A protein surface crowded with arginine and lysine poses an awkward chemical problem. Its charged side chains are flexible and comfortable in water, and a binder has to compensate for any water it displaces. Our site, on the large ribosomal subunit protein eL33 from Thermoproteota, mixes such charges with exposed valine and isoleucine.

Target sequence: MAETQIKVYTGVILGYRRGSNTQYERQMLIRVDGINSRSEASRLIGWRVAYRDKKGRVFKGKIVRVHGNKGVVIAVFDPPLPGQAIGDNVYIYPKGVILEF

The binder is an antibody Fv, starting from: VH: QITLKESGPTLVKPTQTLTLTCTFSGFSLDIDDLTISWIRQPPGKALEWLASIWSDDEKDYNPSLKSRLTVTKDTSKNQVVLTMTNMDPVDTATYYCARAYLLSFDYWGQGTLVTVSS VL: DIQMTQSPSSLSTSVGDRVTITCRASQDVNSNLAWYQQKPGKAPKLLIYDADTLQSGVASRFSGSGSGTDFTFTISSLQPEDVATYFCQQHKDQVFTFGQGTKLEIK

The predicted pose of the binder on its target:
């Protein structure tokens, strides 16, 4: 087969990652749609995340860690996402994939 | 300037517990997106990852060695401590501490050779 | 557990030659692969991360490519200071695994 179908996930930004009295500004918790276990989520480590705000600006991140056992991941964004991104959707895709927004 | 340095005994007898300390400077583990990991290399052999400790105190261990390993940190002293129980001559290796950022080890200590011999 | 197999185990070639080293993962690791240089008696030095991204301060003659299971490391024109052992490293499921190394020498 000359063409390979590219798998892309969607997810929801749940919030910034927090310690007991610390907020990690670059780290976002993301619930990945259709992923329900730590084992499934671990396959997404190294994948990219794209958030597009209402003005069309695109923010990009990298999944670095699985959080918990229910399909939540931690992604690092540079620059950090604004707080208004919380509750919004993101795209999750392999490195090297070009998304059309 | 970012540095890491391993310290501890260089000779350990079989069955004893090894304790190694990594002292680092130039970054803070408590507020950065970093891990400190322990990696060993037997003479002439491949590197083997042992354990990692994250800024939020989460820990990951090599599954084949997990029952023998404990990693802890003291961020006020910029130190990470590895404890490895029941040492055996096959555990003779150079032990490194290394910093990981975004899942790659970007800074390494110079390593310390630990020999396990009676 | 993911096995990393490097090829070749050793290589001897001339200054100015193109060097190619491969690393194969037993499972798909996406692009979660790094390459390190280690000189005798020294700690490893990170050269390439994310399979193809050059670490800051690393000479541009070093490059990497690949994704999934098959990865390639290249030195475009070998220099005398490049004599070393080279390792690949993957991460998946928060576990790190290193290749066995490729010893590079100059004839």

All structures and binding effects here are predicted by a model, and none is an experimental result. Each candidate is built on the best design so far, the parent, and compared with it. Numbering is sequential along each chain, and residues not assigned to an antibody chain belong to the target.

The first candidate carries light-chain D50->T. The aspartate, in CDR-L2, forms salt bridges with R48 and K62 and rests against K95. The mutant is predicted to bind far worse, and the model cannot place it reliably. Neutral threonine presumably cannot stand in for a carboxylate among these positive charges.

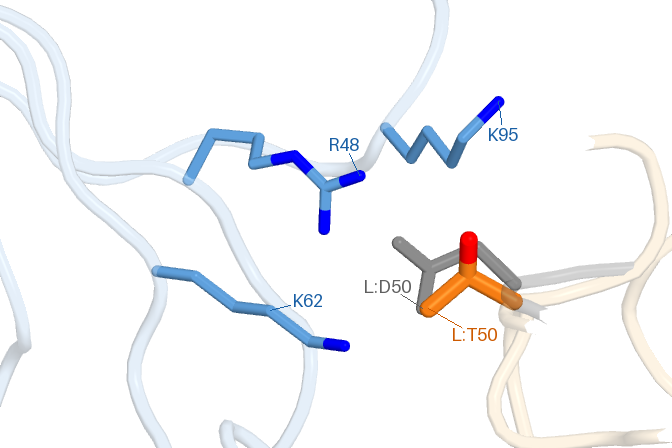
Light-chain D50->T is overlaid on the parent's pose, with the old side chain gray, the new one orange, and target R48, K62 and K95 blue. Each close-up shows one of several predicted models, with close polar atoms joined by dashes; the description keeps to bonds found in a majority of the models.

Next, heavy-chain E58->D shortens a side chain paired with R65, while light-chain Q94->E adds charge to one that only grazes R38, I45, R65 and V66. This candidate is predicted to bind better and becomes the parent. The aspartate keeps the R65 salt bridge and the glutamate gains one with R38, a plausible benefit, although neither mutation is tested alone.

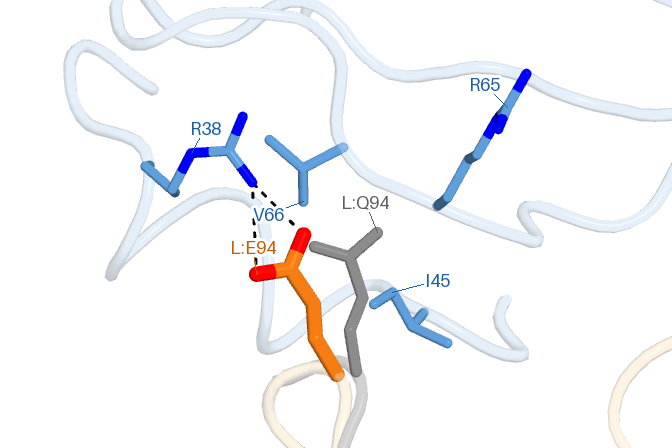
Light-chain Q94->E is shown with target R38, I45, R65 and V66.

Heavy-chain S55->I, heavy-chain L103->I and light-chain N32->S come together. The original serine hydrogen-bonds to R17 and touches Y24, the leucine meets I45 and K62, and the asparagine hydrogen-bonds to the I45 backbone. Predicted binding is far worse, with no trustworthy arrangement of the complex. Lost hydrogen bonds or altered packing could each be responsible.

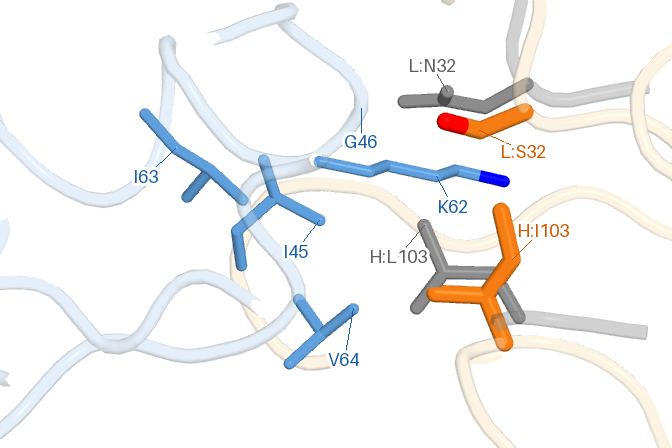
Heavy-chain L103->I and light-chain N32->S appear near target I45, K62 and V64.

Light-chain T53->D changes a CDR-L2 residue with no lasting target contact. The model predicts better binding, and the mutation is kept. The aspartate forms a salt bridge with K95, and light-chain D50 gains a backbone hydrogen bond to the same lysine, which seems to welcome another acidic neighbor.

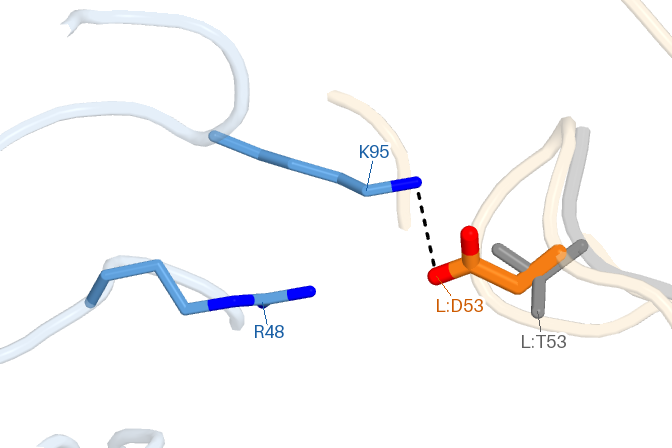
Light-chain T53->D is drawn beside target R48 and K95.

Heavy-chain L103->G removes a CDR-H3 side chain lying against I45 and V64. This candidate is predicted to bind worse. Glycine makes no consistent contact, and although light-chain N32 now leans on I45, that probably cannot replace the leucine's nonpolar coverage.

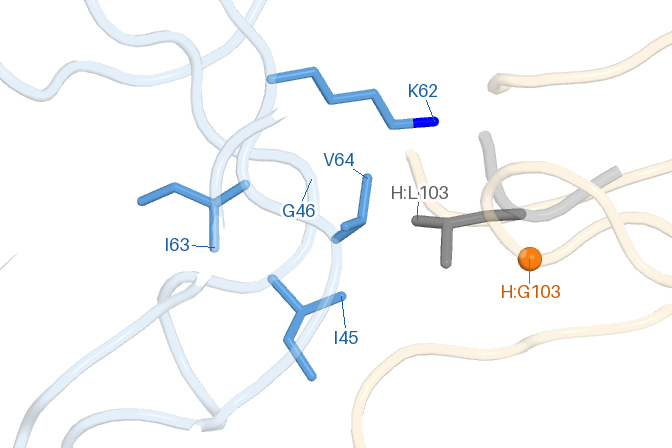
Heavy-chain L103->G is shown with target I45, K62 and V64.

Light-chain D53->N swaps the acid paired with K95 for an amide of similar size. Binding is predicted to be worse. Asparagine only brushes the lysine, and light-chain N30 loses its hydrogen bond to the I45 backbone. With shape nearly preserved, charge is the likely difference.

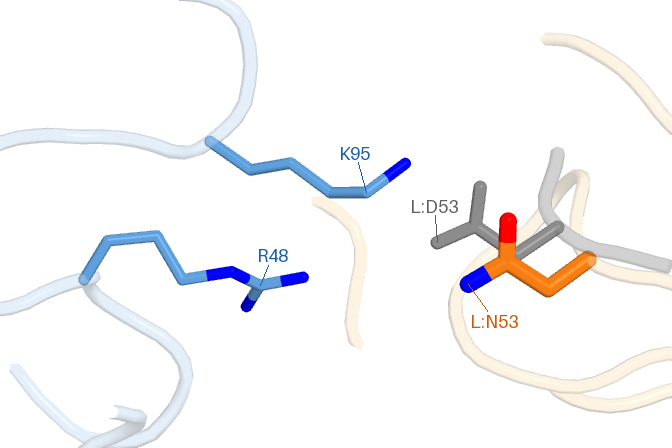
Target R48 and K95 accompany light-chain D53->N.

In CDR-L3, light-chain D93->T replaces a hydrogen-bond partner of S42. The prediction is for worse binding. Threonine finds no regular partner, though light-chain N32 gains contact with I45. A hydroxyl can hydrogen-bond too, but may lack the reach or charge this spot needs.

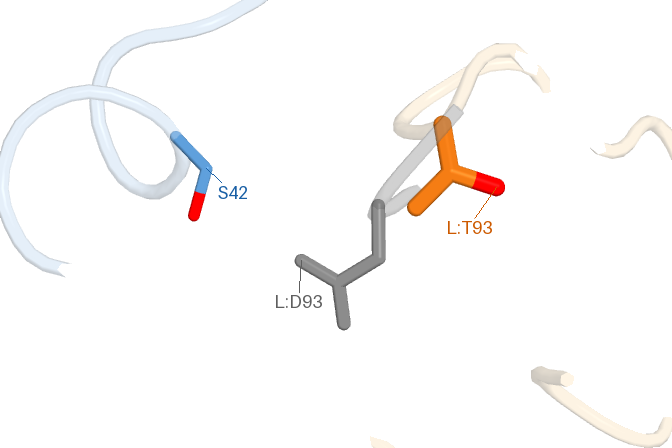
Light-chain D93->T appears beside target S42.

Another candidate combines heavy-chain D33->W and S55->V. The aspartate hydrogen-bonds to Q27 and touches V76, while the serine sits against Y24 with a backbone hydrogen bond. Predicted binding is essentially unchanged, so the parent stays. Tryptophan lies against R26 and V76, and valine against Y24. Heavy-chain D32 reaches R26, and an R65 salt bridge passes from heavy-chain D56 to heavy-chain D60. The gains and losses appear to cancel.

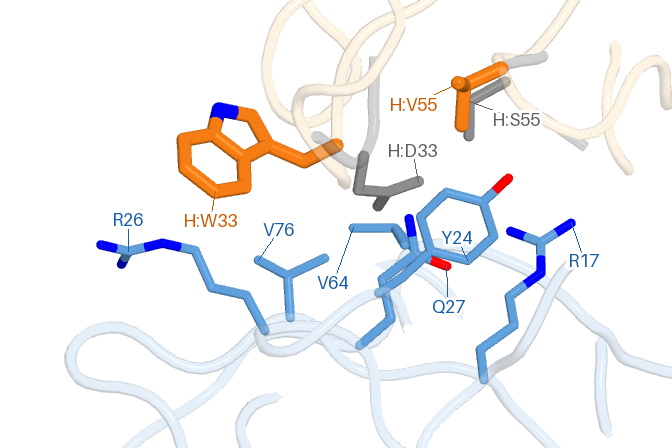
Heavy-chain D33->W and S55->V are shown among target Y24, R26, Q27 and V76.

Light-chain D50->Q and D52->Q neutralize the acid bridging R48 and K62 and a neighbor paired with K95. The result is predicted to bind far worse, and its position on the target is uncertain. As with threonine at light-chain position 50, polarity without charge seems insufficient, though the two losses cannot be separated here.

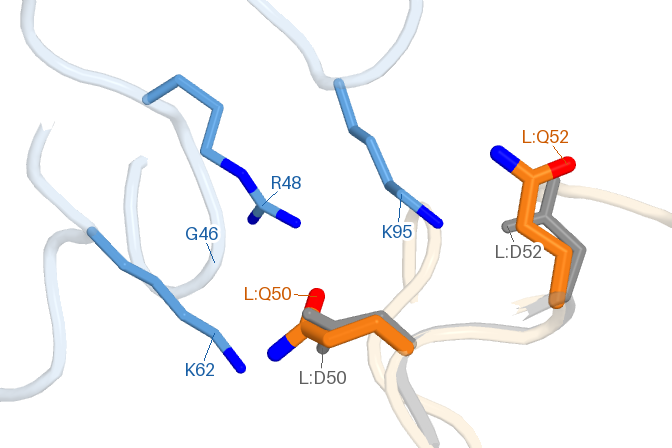
Light-chain D50->Q and D52->Q are overlaid on the parent's pose near target R48, K62 and K95.

Heavy-chain L103->G returns alongside light-chain V29->I and E94->Q. In the parent, the leucine touches I45 and V64, the valine has no regular target partner, and the glutamate pairs with R38. The trio is predicted to bind worse. Neither glycine nor isoleucine engages the target, glutamine skims R65, and light-chain N32 again meets I45. The missing leucine could suffice as an explanation, given its effect alone.

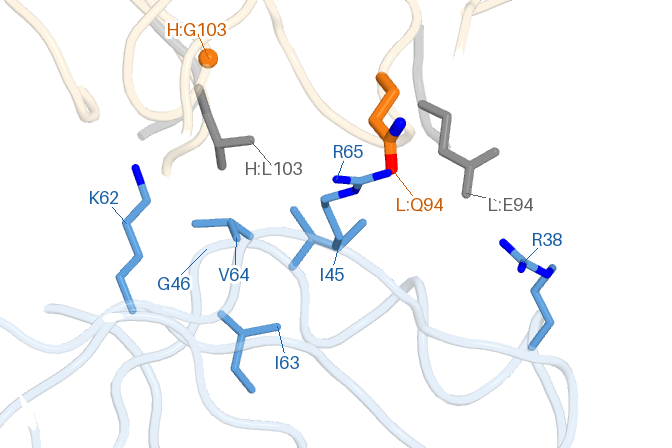
Heavy-chain L103->G and light-chain E94->Q appear with target R38, I45, V64 and R65.

Heavy-chain D56->S, light-chain D50->R and light-chain D53->G replace acids paired, respectively, with R17 and R65, with R48 and K62, and with K95. Far worse binding is predicted, and no dependable complex emerges. Removing these acids while bringing arginine toward a positive surface probably trades attraction for repulsion.

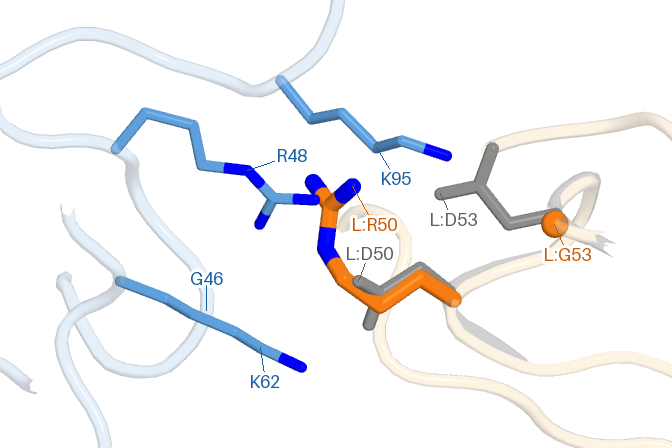
Light-chain D50->R and D53->G are overlaid on the parent's pose beside target R48, K62 and K95.

Heavy-chain L102->M comes with light-chain D53->T. The leucine touches V76 and K62 and makes a backbone hydrogen bond to the latter, while the aspartate pairs with K95. This combination is predicted to bind worse. Methionine preserves the leucine's contacts, and other heavy-chain contacts shift around R17, Y24 and V76. Threonine lets go of K95, however, and light-chain D50 loses its backbone hydrogen bond there. Earlier single mutations point to the lost aspartate as the likelier cause.

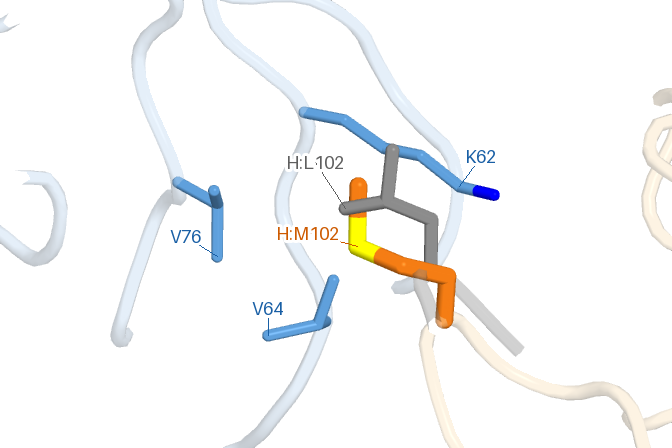
Heavy-chain L102->M is drawn with target K62, V64 and V76.

Light-chain K92->S removes a CDR-L3 lysine that has no persistent contact with the target. Predicted binding is better, making this the new parent. Serine has no partner either. Heavy-chain D32 gains contact with R26 and light-chain E94 with V66, while heavy-chain L102 loses its packing against K62 and light-chain N30 its bond to the I45 backbone. These exchanges do not clearly explain the result, but shedding a positive charge may ease long-range repulsion.

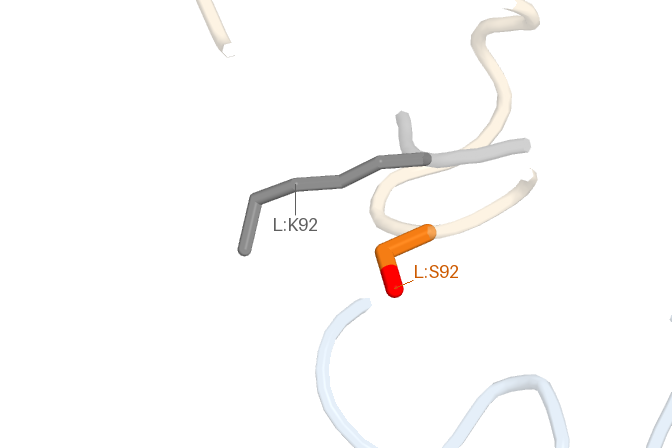
Light-chain K92->S is shown with no target residue close enough to draw.

Heavy-chain L103->W enlarges the side chain resting on V64. The model expects worse binding. Tryptophan still touches V64 and hydrogen-bonds to its backbone, and light-chain N30 regains its I45 bond. But heavy-chain L102 loses its backbone hydrogen bond to K62, and the recently gained R26 and V66 contacts disappear, suggesting that the ring unsettles its surroundings.

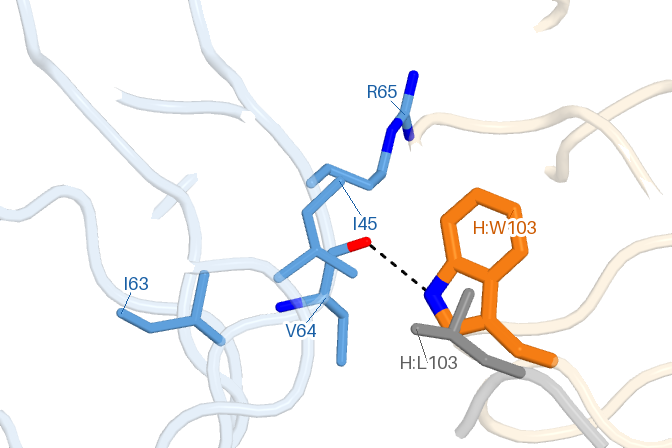
Heavy-chain L103->W appears among target I45, V64 and R65.

Heavy-chain Y101->W and light-chain D52->K alter a tyrosine hydrogen-bonded to R26 and an aspartate paired with K95. Together they are predicted to make binding worse. Neither replacement holds a target contact. Tryptophan lacks the tyrosine hydroxyl and lysine should repel K95, so either could contribute.

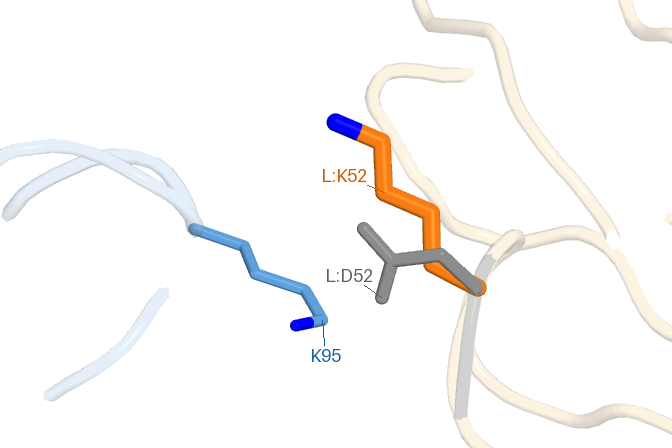
Light-chain D52->K is shown beside target K95.

Light-chain Q27->E changes a residue with no settled target contact, while light-chain E94->L replaces one that pairs with R38 and touches S42 and V66. The candidate is predicted to bind worse. The new glutamate stays unengaged, leucine meets I45, and heavy-chain D32 loses R26. An unpaired acid and a nonpolar contact apparently do not offset the losses.

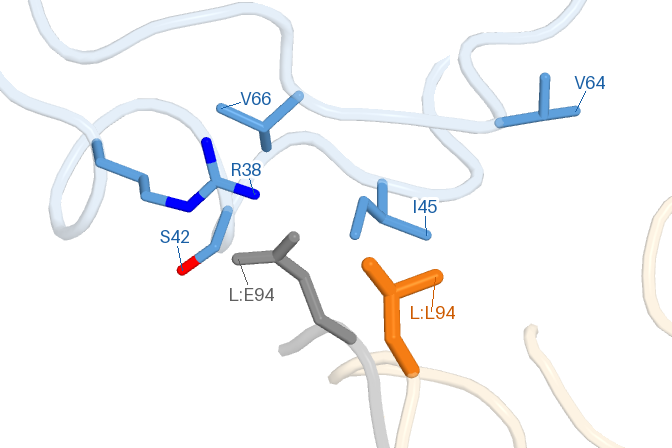
Light-chain E94->L is drawn with target R38, S42, I45 and V66.

Heavy-chain L102->M now joins light-chain L33->V and E94->Q. The heavy-chain leucine touches V76 and makes a backbone hydrogen bond to K62, the light-chain leucine has no regular target contact, and the glutamate engages R38, S42 and V66. This candidate is predicted to bind better and is kept. Methionine retains the old contacts, valine adds none, and glutamine only grazes R38, which pairs with light-chain D93. Heavy-chain D32 loses R26, but heavy-chain D33 settles against target Q27, heavy-chain S55 gains a backbone hydrogen bond to Y24, and light-chain N30 recovers its I45 bond. A subtly different fit may explain the gain, which cannot be assigned to any one mutation.

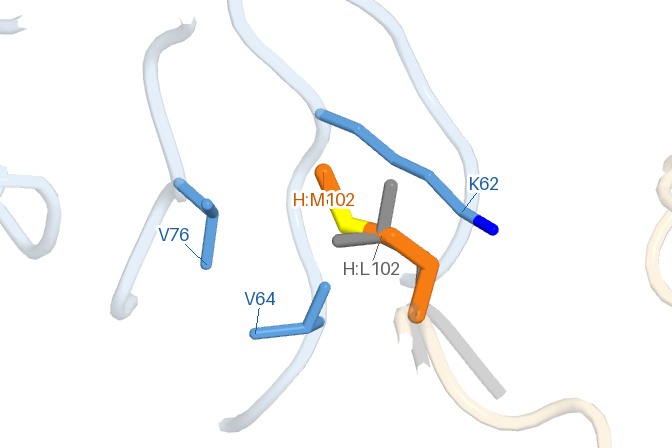
Target K62, V64 and V76 are shown with heavy-chain L102->M.

That candidate is the best of the series, predicted to bind far better than the start and with a confidently modelled interface. It carries heavy-chain E58->D and L102->M plus light-chain L33->V, T53->D and K92->S, with light-chain position 94 back at glutamine.

Final sequence: VH: QITLKESGPTLVKPTQTLTLTCTFSGFSLDIDDLTISWIRQPPGKALEWLASIWSDDDKDYNPSLKSRLTVTKDTSKNQVVLTMTNMDPVDTATYYCARAYMLSFDYWGQGTLVTVSS VL: DIQMTQSPSSLSTSVGDRVTITCRASQDVNSNVAWYQQKPGKAPKLLIYDADDLQSGVASRFSGSGSGTDFTFTISSLQPEDVATYFCQQHSDQVFTFGQGTKLEIK

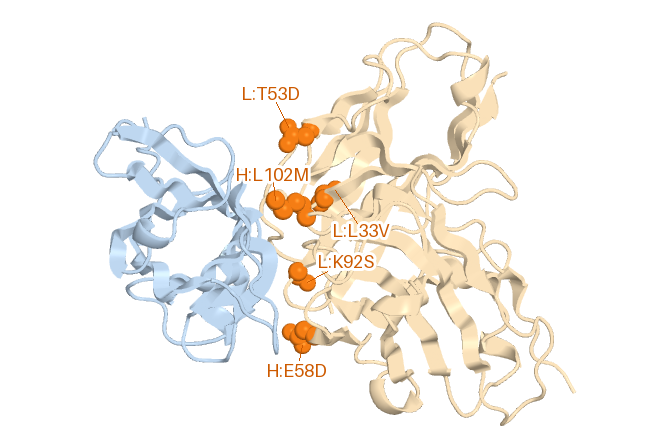
The final complex shows the target in pale blue and the binder in pale orange, with side chains that differ from the start as orange spheres.

Above all, the predictions favor acids placed directly against this target's positive charges. Light-chain D50 serves R48 and K62, light-chain D52 and D53 meet K95, and light-chain D93 sits by R38 and S42. Heavy-chain D56 and D58 pair with R17 and R65, although their individual value is untested. An acid at light-chain position 94 appears dispensable in some combinations.

The nonpolar patch favors medium-sized aliphatic side chains, with leucine at heavy-chain position 103 against V64 and leucine or methionine at heavy-chain position 102 against V76. Light-chain N30 and N32 supply amides for the target backbone around I45. The changes to avoid, by these predictions, are neutralizing or reversing the CDR-L2 acids, leaving an unpaired lysine at light-chain position 92, and making heavy-chain position 103 much smaller or bulkier.